# Changing a nanobody against a DUF484 family protein

The most distinctive residue of this site is a tyrosine in a target loop, followed directly by a leucine and a proline. Together they offer a binder an aromatic ring and a greasy surface. The target is a DUF484 family protein from Betaproteobacteria, and the sequence used may be one domain of it. The binder is a nanobody.

Structures and binding changes alike were computed, not measured at the bench.

Target sequence: MDAKAVAEYLKQHPKFFEDYADVLAEIFVPHPHGGHAIPIAERQILTLRERNADLEGRLRELIANGRDNDAIGEKLHRSTLALFASPDLETTLAVLDHSLKEDFGVPDVAARLWGRVPERSYLPQLAATSSELREWADALAAPACGAEAPFESREWFDNGESLRSFAFLPLRTSHTFGVLALASGDPERYRAGIGTVYLVRLAELASMATARYLPPG

Starting nanobody: QVQLVESGGGLVQAGGSLRLSCAVSGRLSSMTPLGWFRQAPGKEREFVATILWSGKDKLYADSVKGRFTISRDTAKNMVFLQMNSLKIEDTALYYCAVRSIQITGGGIPTIINEYWGQGTQVTVSS

Co-folded model of the target and the binder:
């Protein structure tokens, strides 16, 4: 009698354990965490309790993530309304700064635009950028998070030497015309590998809000 | 409400230097540009230099690049324009200016105010 035949018999005869319930009480198996043998029914209870605890932990995580996503959505909605109310590029950049700092709690913000801008071209955000930075930004598929500020970008911040994490959001339509930089002294705020879904949406919003003041290339 | 007061103008010989000051009262966001502008007699007002209130992002008109430096003193709520190698064509009334945006309880901007100082005269003689 091989083990496969026994296993197949038990699968085909579920009433076996109803008819022979006392056999279950006499079967002893290894404890899942070591030590002496325990009844098979007790082993099943321990396994189910571990699974239930794991599922409850996963459920709590999903609920918390859902609440976090709702809060981000509300902030993005408010920012969209404020950006629609902005009558020019200077106001748009000020509203972006305000929304990022007051609604998203971003401590440090910088921006650079290198597309053509109409006659209000005295904005410091239009200062020259290196070709290396512009090529790097153009190659980004999504917002980039990490500990390093590439090229000259650390110098964009007053307190750049104290900053420990950065998020770079490409500003683009059919082409990349700028970058929005978020920064923090907290190395975990924008660490590499952090989830970037809200940063993608923020980049899209900032791109559309600023692009309307930039003629197509 | 923001108030701007310029000082530091005067008469100087060509090749000389002056430092203009703009004292700022009121609160500005870090991305608010504060700019220096100038107006010579019979000419339109022109851009000279701008700095974000954060202190690091700066832009200069081509006519002053390399000669003028804009900077901010965070301790005194002041912005400076250091003017070196002055030329006769730099003679003008110099203004500082800022735009202040009010954002209401809905996060929507409702009032955009533009503030100008009274100006300080810079005269460059040969």
């Amino acid at each position: 009698m091989d083990a496969k035949a026994v296993a197949e018999y038990l699968k085909q005869h579920p009433k076996f354990f109803e008819d022979y319930a006392d056999v279950l009480a006499e079967i002893f198996v290894p404890h899942p965490h070591g030590g002496h043998a325990i009844p098979i029914a007790e082993r099943q209870i321990l396994t189910l309790r571990e699974r239930n605890a794991d599922l409850e932990g996963r459920l709590r995580e999903l609920i918390a993530n859902g609440r976090d996503n709702d809060a981000i959505g509300e902030k993005l909605h408010r920012s969209t309304l404020a950006l629609f109310a902005s009558p020019d590029l200077e106001t748009t950049l000020a509203v972006l700064d305000h929304s990022l700092k007051e609604d998203f709690g971003v401590p440090d913000v910088a921006a650079r635009l290198w597309g053509r801008v109409p006659e209000r071209s005295y904005l410091p955000q239009l200062a020259a950028t290196s070709s290396e930075l512009r090529e790097w930004a153009d190659a980004l598929a999504a917002p980039a998070c990490g500990a390093e500020a590439p090229f000259e970008s650390r110098e964009w911040f007053d307190n750049g030497e104290s900053l420990r994490s950065f998020a770079f959001l490409p500003l683009r339509t059919s082409h990349t015309f700028g970058v929005l930089a978020l920064a923090s002294g907290d190395p975990e705020r924008y660490r590499a590998g952090i989830g970037t879904v809200y940063l993608v949406r923020l980049a899209e919003l900032a791109s559309m809000a600023t692009a309307r003041y930039l003629p197509p290339g | 409400q923001v108030q701007l007061v310029e000082s530091g103008g005067g008469l100087v010989q060509a090749g000389g230097s002056l430092r203009l000051s703009c004292a700022v009262s009121g609160r500005l966001s870090s991305m608010t540009p504060l700019g220096w502008f100038r107006q010579a007699p019979g000419k339109e007002r022109e851009f000279v230099a701008t700095i974000l209130w954060s202190g690091k992002d700066k832009l200069y008109a081509d006519s002053v690049k390399g000669r003028f430096t804009i900077s901010r003193d965070t301790a005194k709520n002041m912005v400076f324009l250091q003017m070196n190698s002055l030329k006769i064509e730099d003679t003008a009334l110099y203004y500082c200016a800022v735009r202040s945006i009010q954002i209401t309880g809905g996060g929507i901007p409702t009032i955009i105010n533009e503030y100008w100082g009274q100006g300080t005269q810079v005269t460059v003689s040969s």

The loop tyrosine is Tyr122, followed by Leu123 and Pro124. Nearby helices add small and greasy residues (Ala82, Ala85, Thr91, Ala94, Val95) and the acidic Glu90 and Asp97. Another loop carries Asp158. In the starting model, the nanobody's CDR2 lay over Tyr122 and Pro124, while its CDR3 ran along the helices. Residues are numbered sequentially along each chain. Each candidate was built from the best design so far, called the template.

## 1. Leu59 and Arg99

This candidate had valine in place of Leu59 and proline in place of Arg99. In CDR2, Leu59 packed against target Tyr122 and Leu123. In CDR3, Arg99 formed salt bridges with target Asp88 and Glu90.

The pair was predicted to bind more weakly, and the template stayed as it was. The variant's placement was too uncertain to read new contacts. Proline has no charge, so losing the pairing with two acidic residues probably contributed.

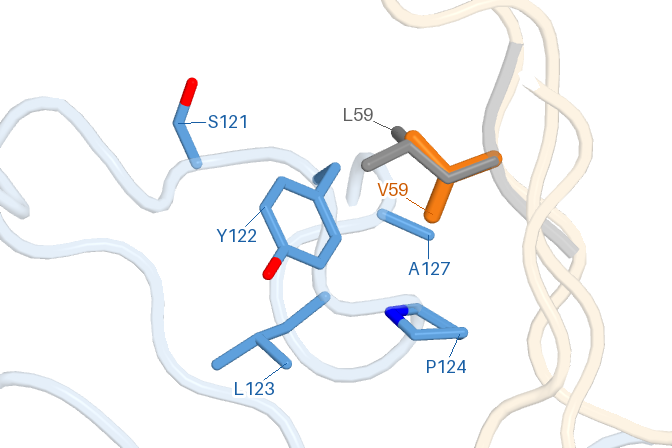
Valine in place of Leu59, laid onto the earlier design's pose, with the old side chain in gray, the new one in orange and target residues including Tyr122, Leu123 and Pro124 in blue. Only one of the repeated predictions is pictured each time, with dashes for its possible hydrogen bonds; the discussion ignores those that don't recur across predictions.

## 2. Ile101 and Ile103

Leucine was placed at Ile101 and alanine at Ile103, both in CDR3. Ile101 rested on target Thr91, and Ile103 sat against Val95 and His98.

The modelled interaction got weaker, so neither change was kept. No reliable pose came with the result. Alanine is much smaller than isoleucine and would likely fill less of the space beside Val95 and His98.

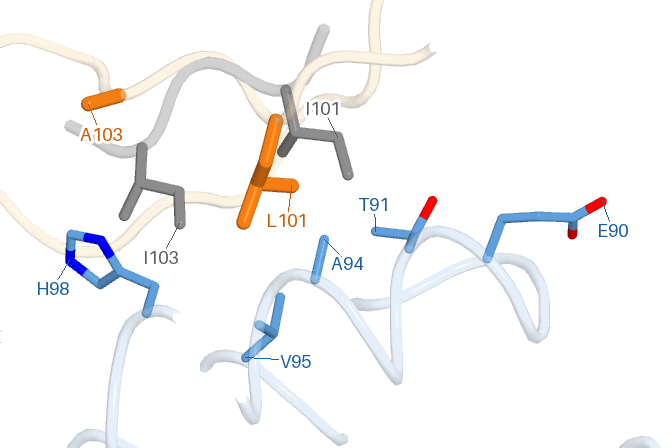
Leucine in place of Ile101 and alanine in place of Ile103, with target residues including Thr91, Val95 and His98.

## 3. Thr50 and Ile101

Here aspartate stood in place of Thr50 and valine in place of Ile101. Thr50, in CDR2, touched target Tyr122 and Pro124; Ile101 again lay on Thr91.

The predicted effect was negative, and the template was unchanged. The new contacts could not be read with confidence. One plausible cause is the charge on aspartate, which suits neither a proline nor the face of an aromatic ring.

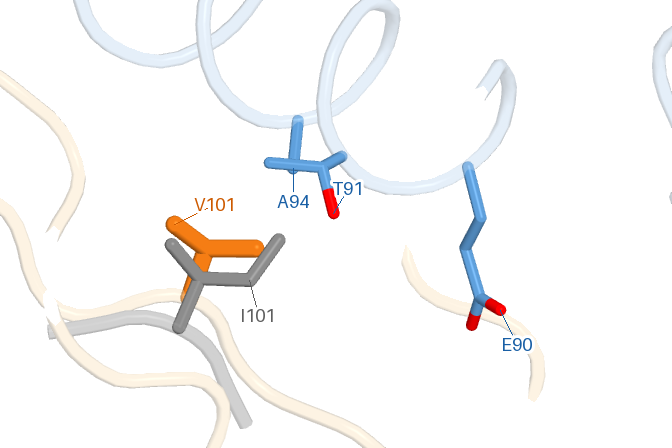
Valine in place of Ile101, with target residues Glu90, Thr91 and Ala94.

## 4. Leu59 and Ile112

Tyrosine took the place of Leu59, and valine that of Ile112. Leu59 covered Tyr122 and Leu123 on the target, while Ile112, late in CDR3, leaned on Pro87 and Thr91.

This candidate was expected to hurt binding and was set aside. Its pose was not dependable. Tyrosine is larger than leucine and carries a polar hydroxyl, so it may have fitted the greasy spot poorly, though valine at 112 could share the blame.

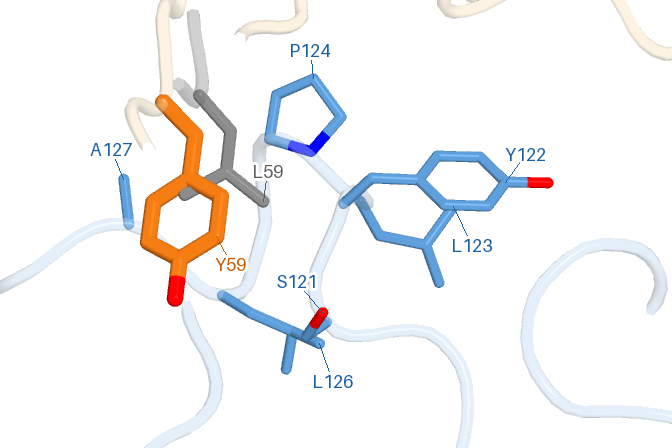
Tyrosine in place of Leu59, with target residues including Tyr122, Leu123 and Pro124.

## 5. Leu59 and Ile112 again

The same two positions received isoleucine in place of Leu59 and histidine in place of Ile112. The old contacts were those of the previous candidate: Tyr122 and Leu123 for Leu59, Pro87 and Thr91 for Ile112.

Again the pair was predicted to bind more weakly, and the template held. The model offered no settled view of the new side chains. Isoleucine is as greasy as leucine, so the more obvious suspect is histidine, a polar residue put where a greasy one had been.

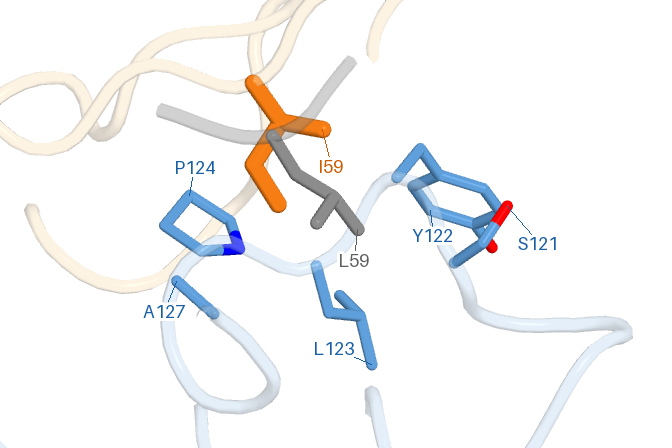
Isoleucine in place of Leu59, with target residues including Tyr122, Leu123 and Pro124.

## 6. Pro33 and Ile108

This candidate carried isoleucine in place of Pro33 and tyrosine in place of Ile108. Pro33, in CDR1, packed against target Glu90 and Pro124. Ile108, in CDR3, packed against Ala82.

The modelled interaction weakened, and both changes were dropped. With the pose uncertain, the two could not be separated. Tyrosine's greater bulk beside Ala82 is one possible reason.

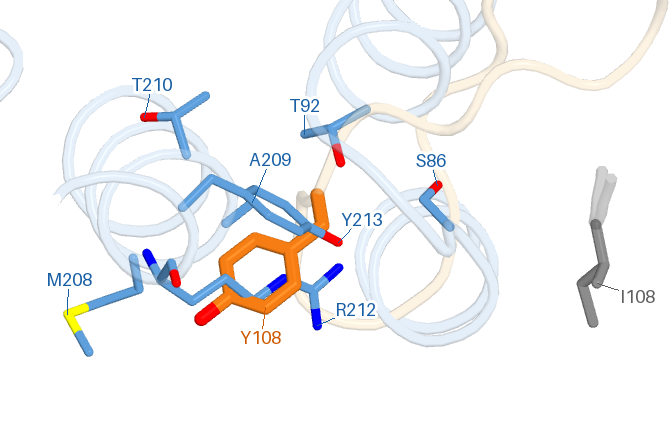
Tyrosine in place of Ile108, laid onto the earlier design's pose, with target residues including Ser86, Thr92 and Tyr213.

## 7. Gly55

A single change put serine in place of Gly55 in CDR2. The glycine only grazed target Asp158.

This candidate was predicted to bind more tightly, and it became the new template. Ser55 made light contact with Trp156 as well as Asp158. A small polar side chain is at home beside an acidic residue, but contacts this slight do not fully explain the gain.

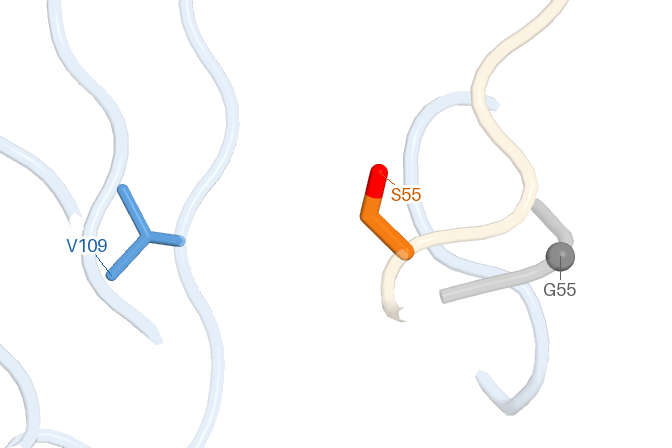
Serine in place of Gly55, with the old binder laid onto the new pose and target residue Val109 drawn.

## 8. Leu59 to aspartate

Aspartate replaced Leu59 as the only change. In the current template, Leu59 packed against four target residues: Tyr122, Leu123, Pro124 and Ala127.

The predicted effect was strongly negative, and the template did not move. No firm contacts could be assigned to Asp59. Because this change stood alone, the loss belongs to it, and the likely reason is a charged group forced into greasy surroundings.

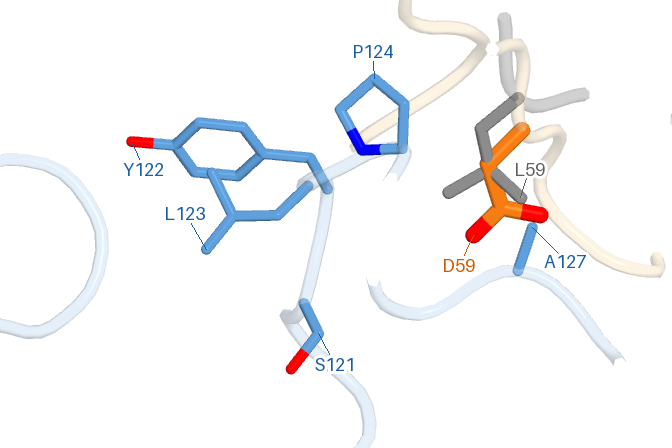
Aspartate in place of Leu59, with target residues including Tyr122, Leu123, Pro124 and Ala127.

## 9. Pro33 and Lys56

Phenylalanine was put in place of Pro33 and leucine in place of Lys56. Pro33 now reached Glu90, Tyr122, Leu123 and Pro124, and Lys56 in CDR2 formed a salt bridge with Asp158.

Together they were expected to hurt, and the template remained. The binder shifted in the model. Phe33 kept Glu90, Leu123 and Pro124 but lost Tyr122; Leu56 still touched Asp158, without the salt bridge. Ile103 also let go of Val95. Leucine cannot answer Asp158's charge, which may be part of the loss.

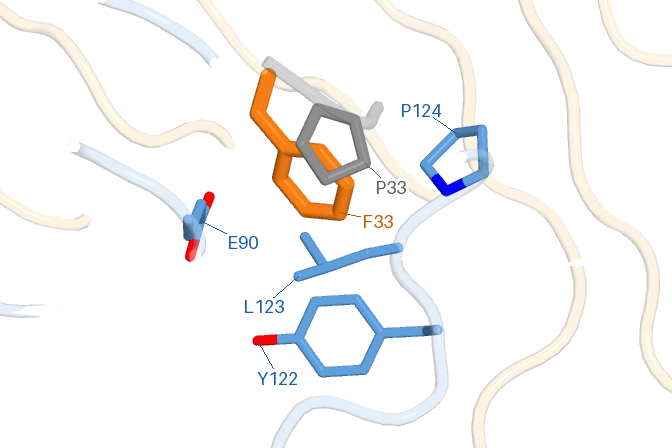
Phenylalanine in place of Pro33, with target residues Glu90, Tyr122, Leu123 and Pro124.

## 10. Pro33 and Pro109

Isoleucine returned in place of Pro33, this time with valine in place of Pro109. Pro33 covered the same four target residues as before, and Pro109 in CDR3 sat on Ala85.

The modelled interaction got stronger, and both changes entered the template. Ile33 kept Tyr122, Leu123 and Pro124 but left Glu90, while Val109 held no lasting contact. Elsewhere, Ser54 gained a hydrogen bond to Asp97, and Arg99 lost its salt bridge with Asp88. A greasy isoleucine suits the Leu123 and Pro124 surface, but the pair cannot be split. The same isoleucine had failed to help alongside Tyr108, in an earlier template.

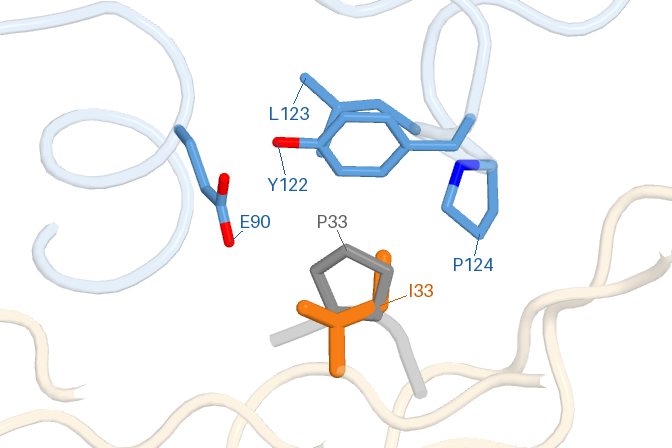
Isoleucine in place of Pro33, with target residues Glu90, Tyr122, Leu123 and Pro124.

## 11. Gly107 and Thr110

Two tyrosines came in together, in place of Gly107 and Thr110 in CDR3. Gly107 shared a backbone-to-backbone hydrogen bond with target Ala82, and Thr110 packed against Thr91 and Val95.

The candidate was predicted to bind more weakly and was not carried forward. Tyr107 lost the backbone bond. Tyr110 gained plenty, including a hydrogen bond to the backbone of Ala82 and packing on Ala85 and Ser86, but Leu52 lost Gln125 and Thr32 lost Ala94. The added bulk may have disturbed those neighbours.

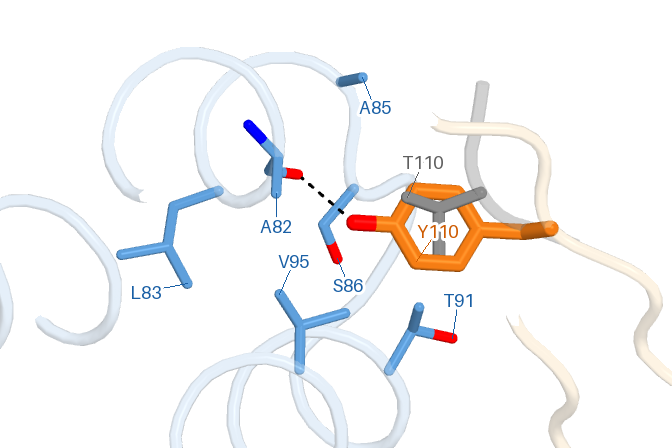
Tyrosine in place of Thr110, with target residues including Ala82, Ala85, Thr91 and Val95.

## 12. Lys56 and Asp57

Glycine replaced Lys56, and serine replaced its neighbour Asp57. Both old residues were in salt bridges, Lys56 with target Asp158 and Asp57 with target Arg112. Asp57 also touched Pro124.

The pair was expected to help, and it became the template. Gly56 merely brushed Asp158, while Ser57 made a hydrogen bond to the backbone of Trp156. Lys58 formed a salt bridge with Asp158, and Ser55 joined that residue backbone to backbone. Lys58 thus supplied a positive charge in place of Lys56, which may be why losing the old pairings was tolerated.

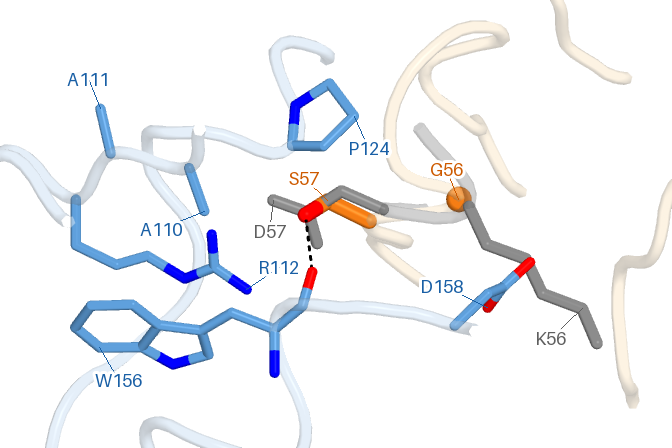
Glycine in place of Lys56 and serine in place of Asp57, with target residues including Arg112, Pro124, Trp156 and Asp158.

## 13. Thr104 and Ile108

Glutamate was set in place of Thr104 and tyrosine in place of Ile108. Thr104 had no steady contact with the target, and Ile108 by now only skimmed Leu81, Ala82 and Ala85.

The predicted effect was negative, so the template stood. Glu104 still found no partner. Tyr108 packed more fully on Leu81 and Ala82 than isoleucine had, so the contacts do not explain the loss.

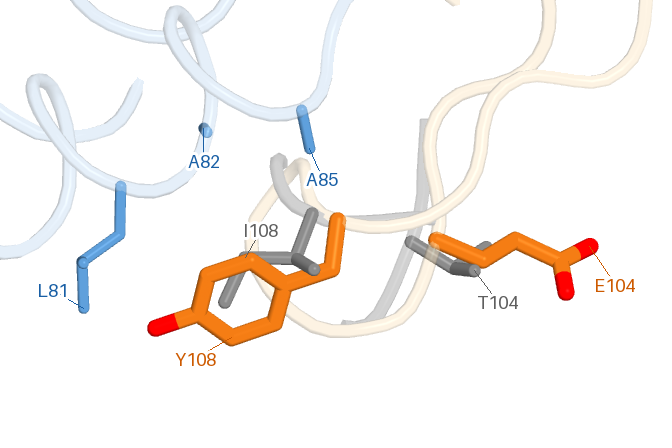
Glutamate in place of Thr104 and tyrosine in place of Ile108, with target residues Leu81, Ala82 and Ala85.

## 14. Leu52

Serine was tried alone in place of Leu52 in CDR2. The leucine packed against target Pro124 and Gln125.

The modelled interaction became much weaker, and the change was rejected. Ser52 scarcely met Pro124 and lost Gln125. Ser54 gained a hydrogen bond to Lys101, evidently too little to compensate. Serine is small and polar, so it probably gave up the greasy cover that leucine had provided.

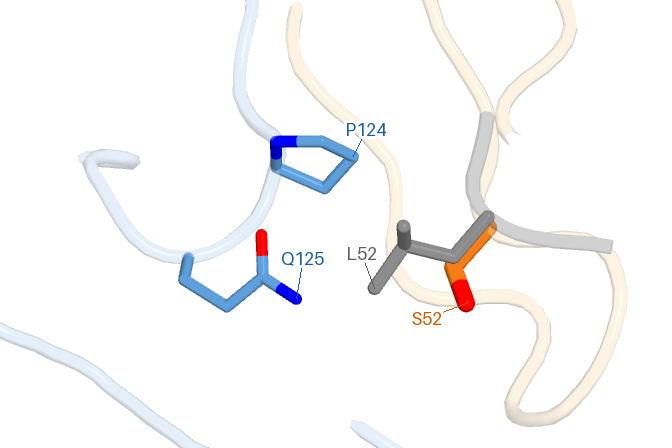
Serine in place of Leu52, with target residues Pro124 and Gln125.

## 15. Leu52 and Ile111

Serine was again placed at Leu52, now with glycine in place of Ile111 in CDR3. Leu52 had the same contacts as before, and Ile111 had no steady one.

This version, too, was predicted to bind more weakly, though not by as much as serine alone. The template was kept. Ser52 again left little on Pro124, Gly111 touched nothing steadily, and Arg99 lost a hydrogen bond to Tyr122. The shared feature is the loss of leucine's greasy bulk; why the drop was smaller is not clear from the contacts.

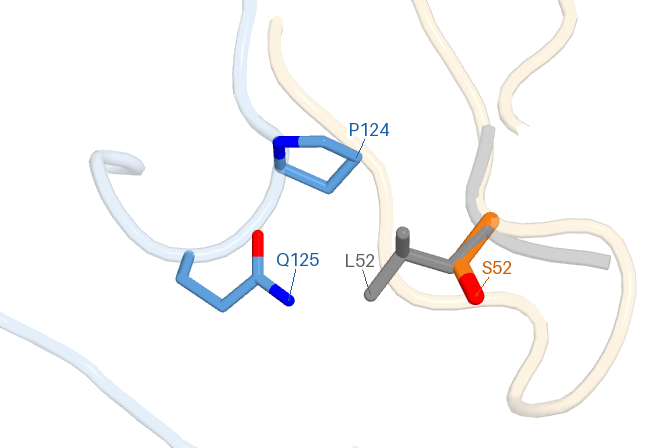
Serine in place of Leu52, with target residues Pro124 and Gln125.

## The final design

The best design was the template set by candidate 12. It carried Ile33, Ser55, Gly56, Ser57 and Val109, and was predicted to bind far more tightly than the start. Confidence in its modelled interface was moderate.

Final nanobody: QVQLVESGGGLVQAGGSLRLSCAVSGRLSSMTILGWFRQAPGKEREFVATILWSSGSKLYADSVKGRFTISRDTAKNMVFLQMNSLKIEDTALYYCAVRSIQITGGGIVTIINEYWGQGTQVTVSS

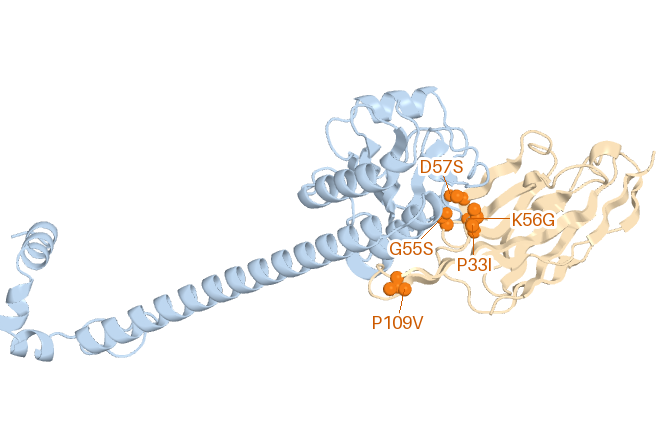
The whole final complex, with the target in pale blue, the binder in pale orange and the side chains that differ from the start as orange spheres.

## What this target wants from a binder

The predictions favored a greasy CDR2 core over Tyr122, Leu123 and Pro124. Leucine at 59 was the clearest case: aspartate alone was heavily penalized, and valine, tyrosine and isoleucine each appeared only in losing pairs. Leucine at 52 mattered too, since serine lost both times. At 33, isoleucine sat in one losing pair and one winning pair, so its support is real but conditional.

Near Asp158, the predictions favored small residues at 55, 56 and 57, with a positive charge from Lys58. Serine at 55 helped by itself; glycine at 56 and serine at 57 were only tested together. A salt bridge at 56 or 57 was not essential once other contacts formed.

Along the helices, isoleucines at 101, 103 and 112 lay against Thr91, Ala94, Val95 and His98, and Arg99 paired with Glu90. Every replacement tried there lost, but always in pairs, so these are sensible residues to keep rather than proven needs. Tyrosine at 108 also lost twice, each time with a partner.

The main things to avoid are a charge or a small polar residue in the greasy core, and judging a change by its contact count: Tyr110 and Tyr108 both gained contacts in candidates that were predicted to be worse.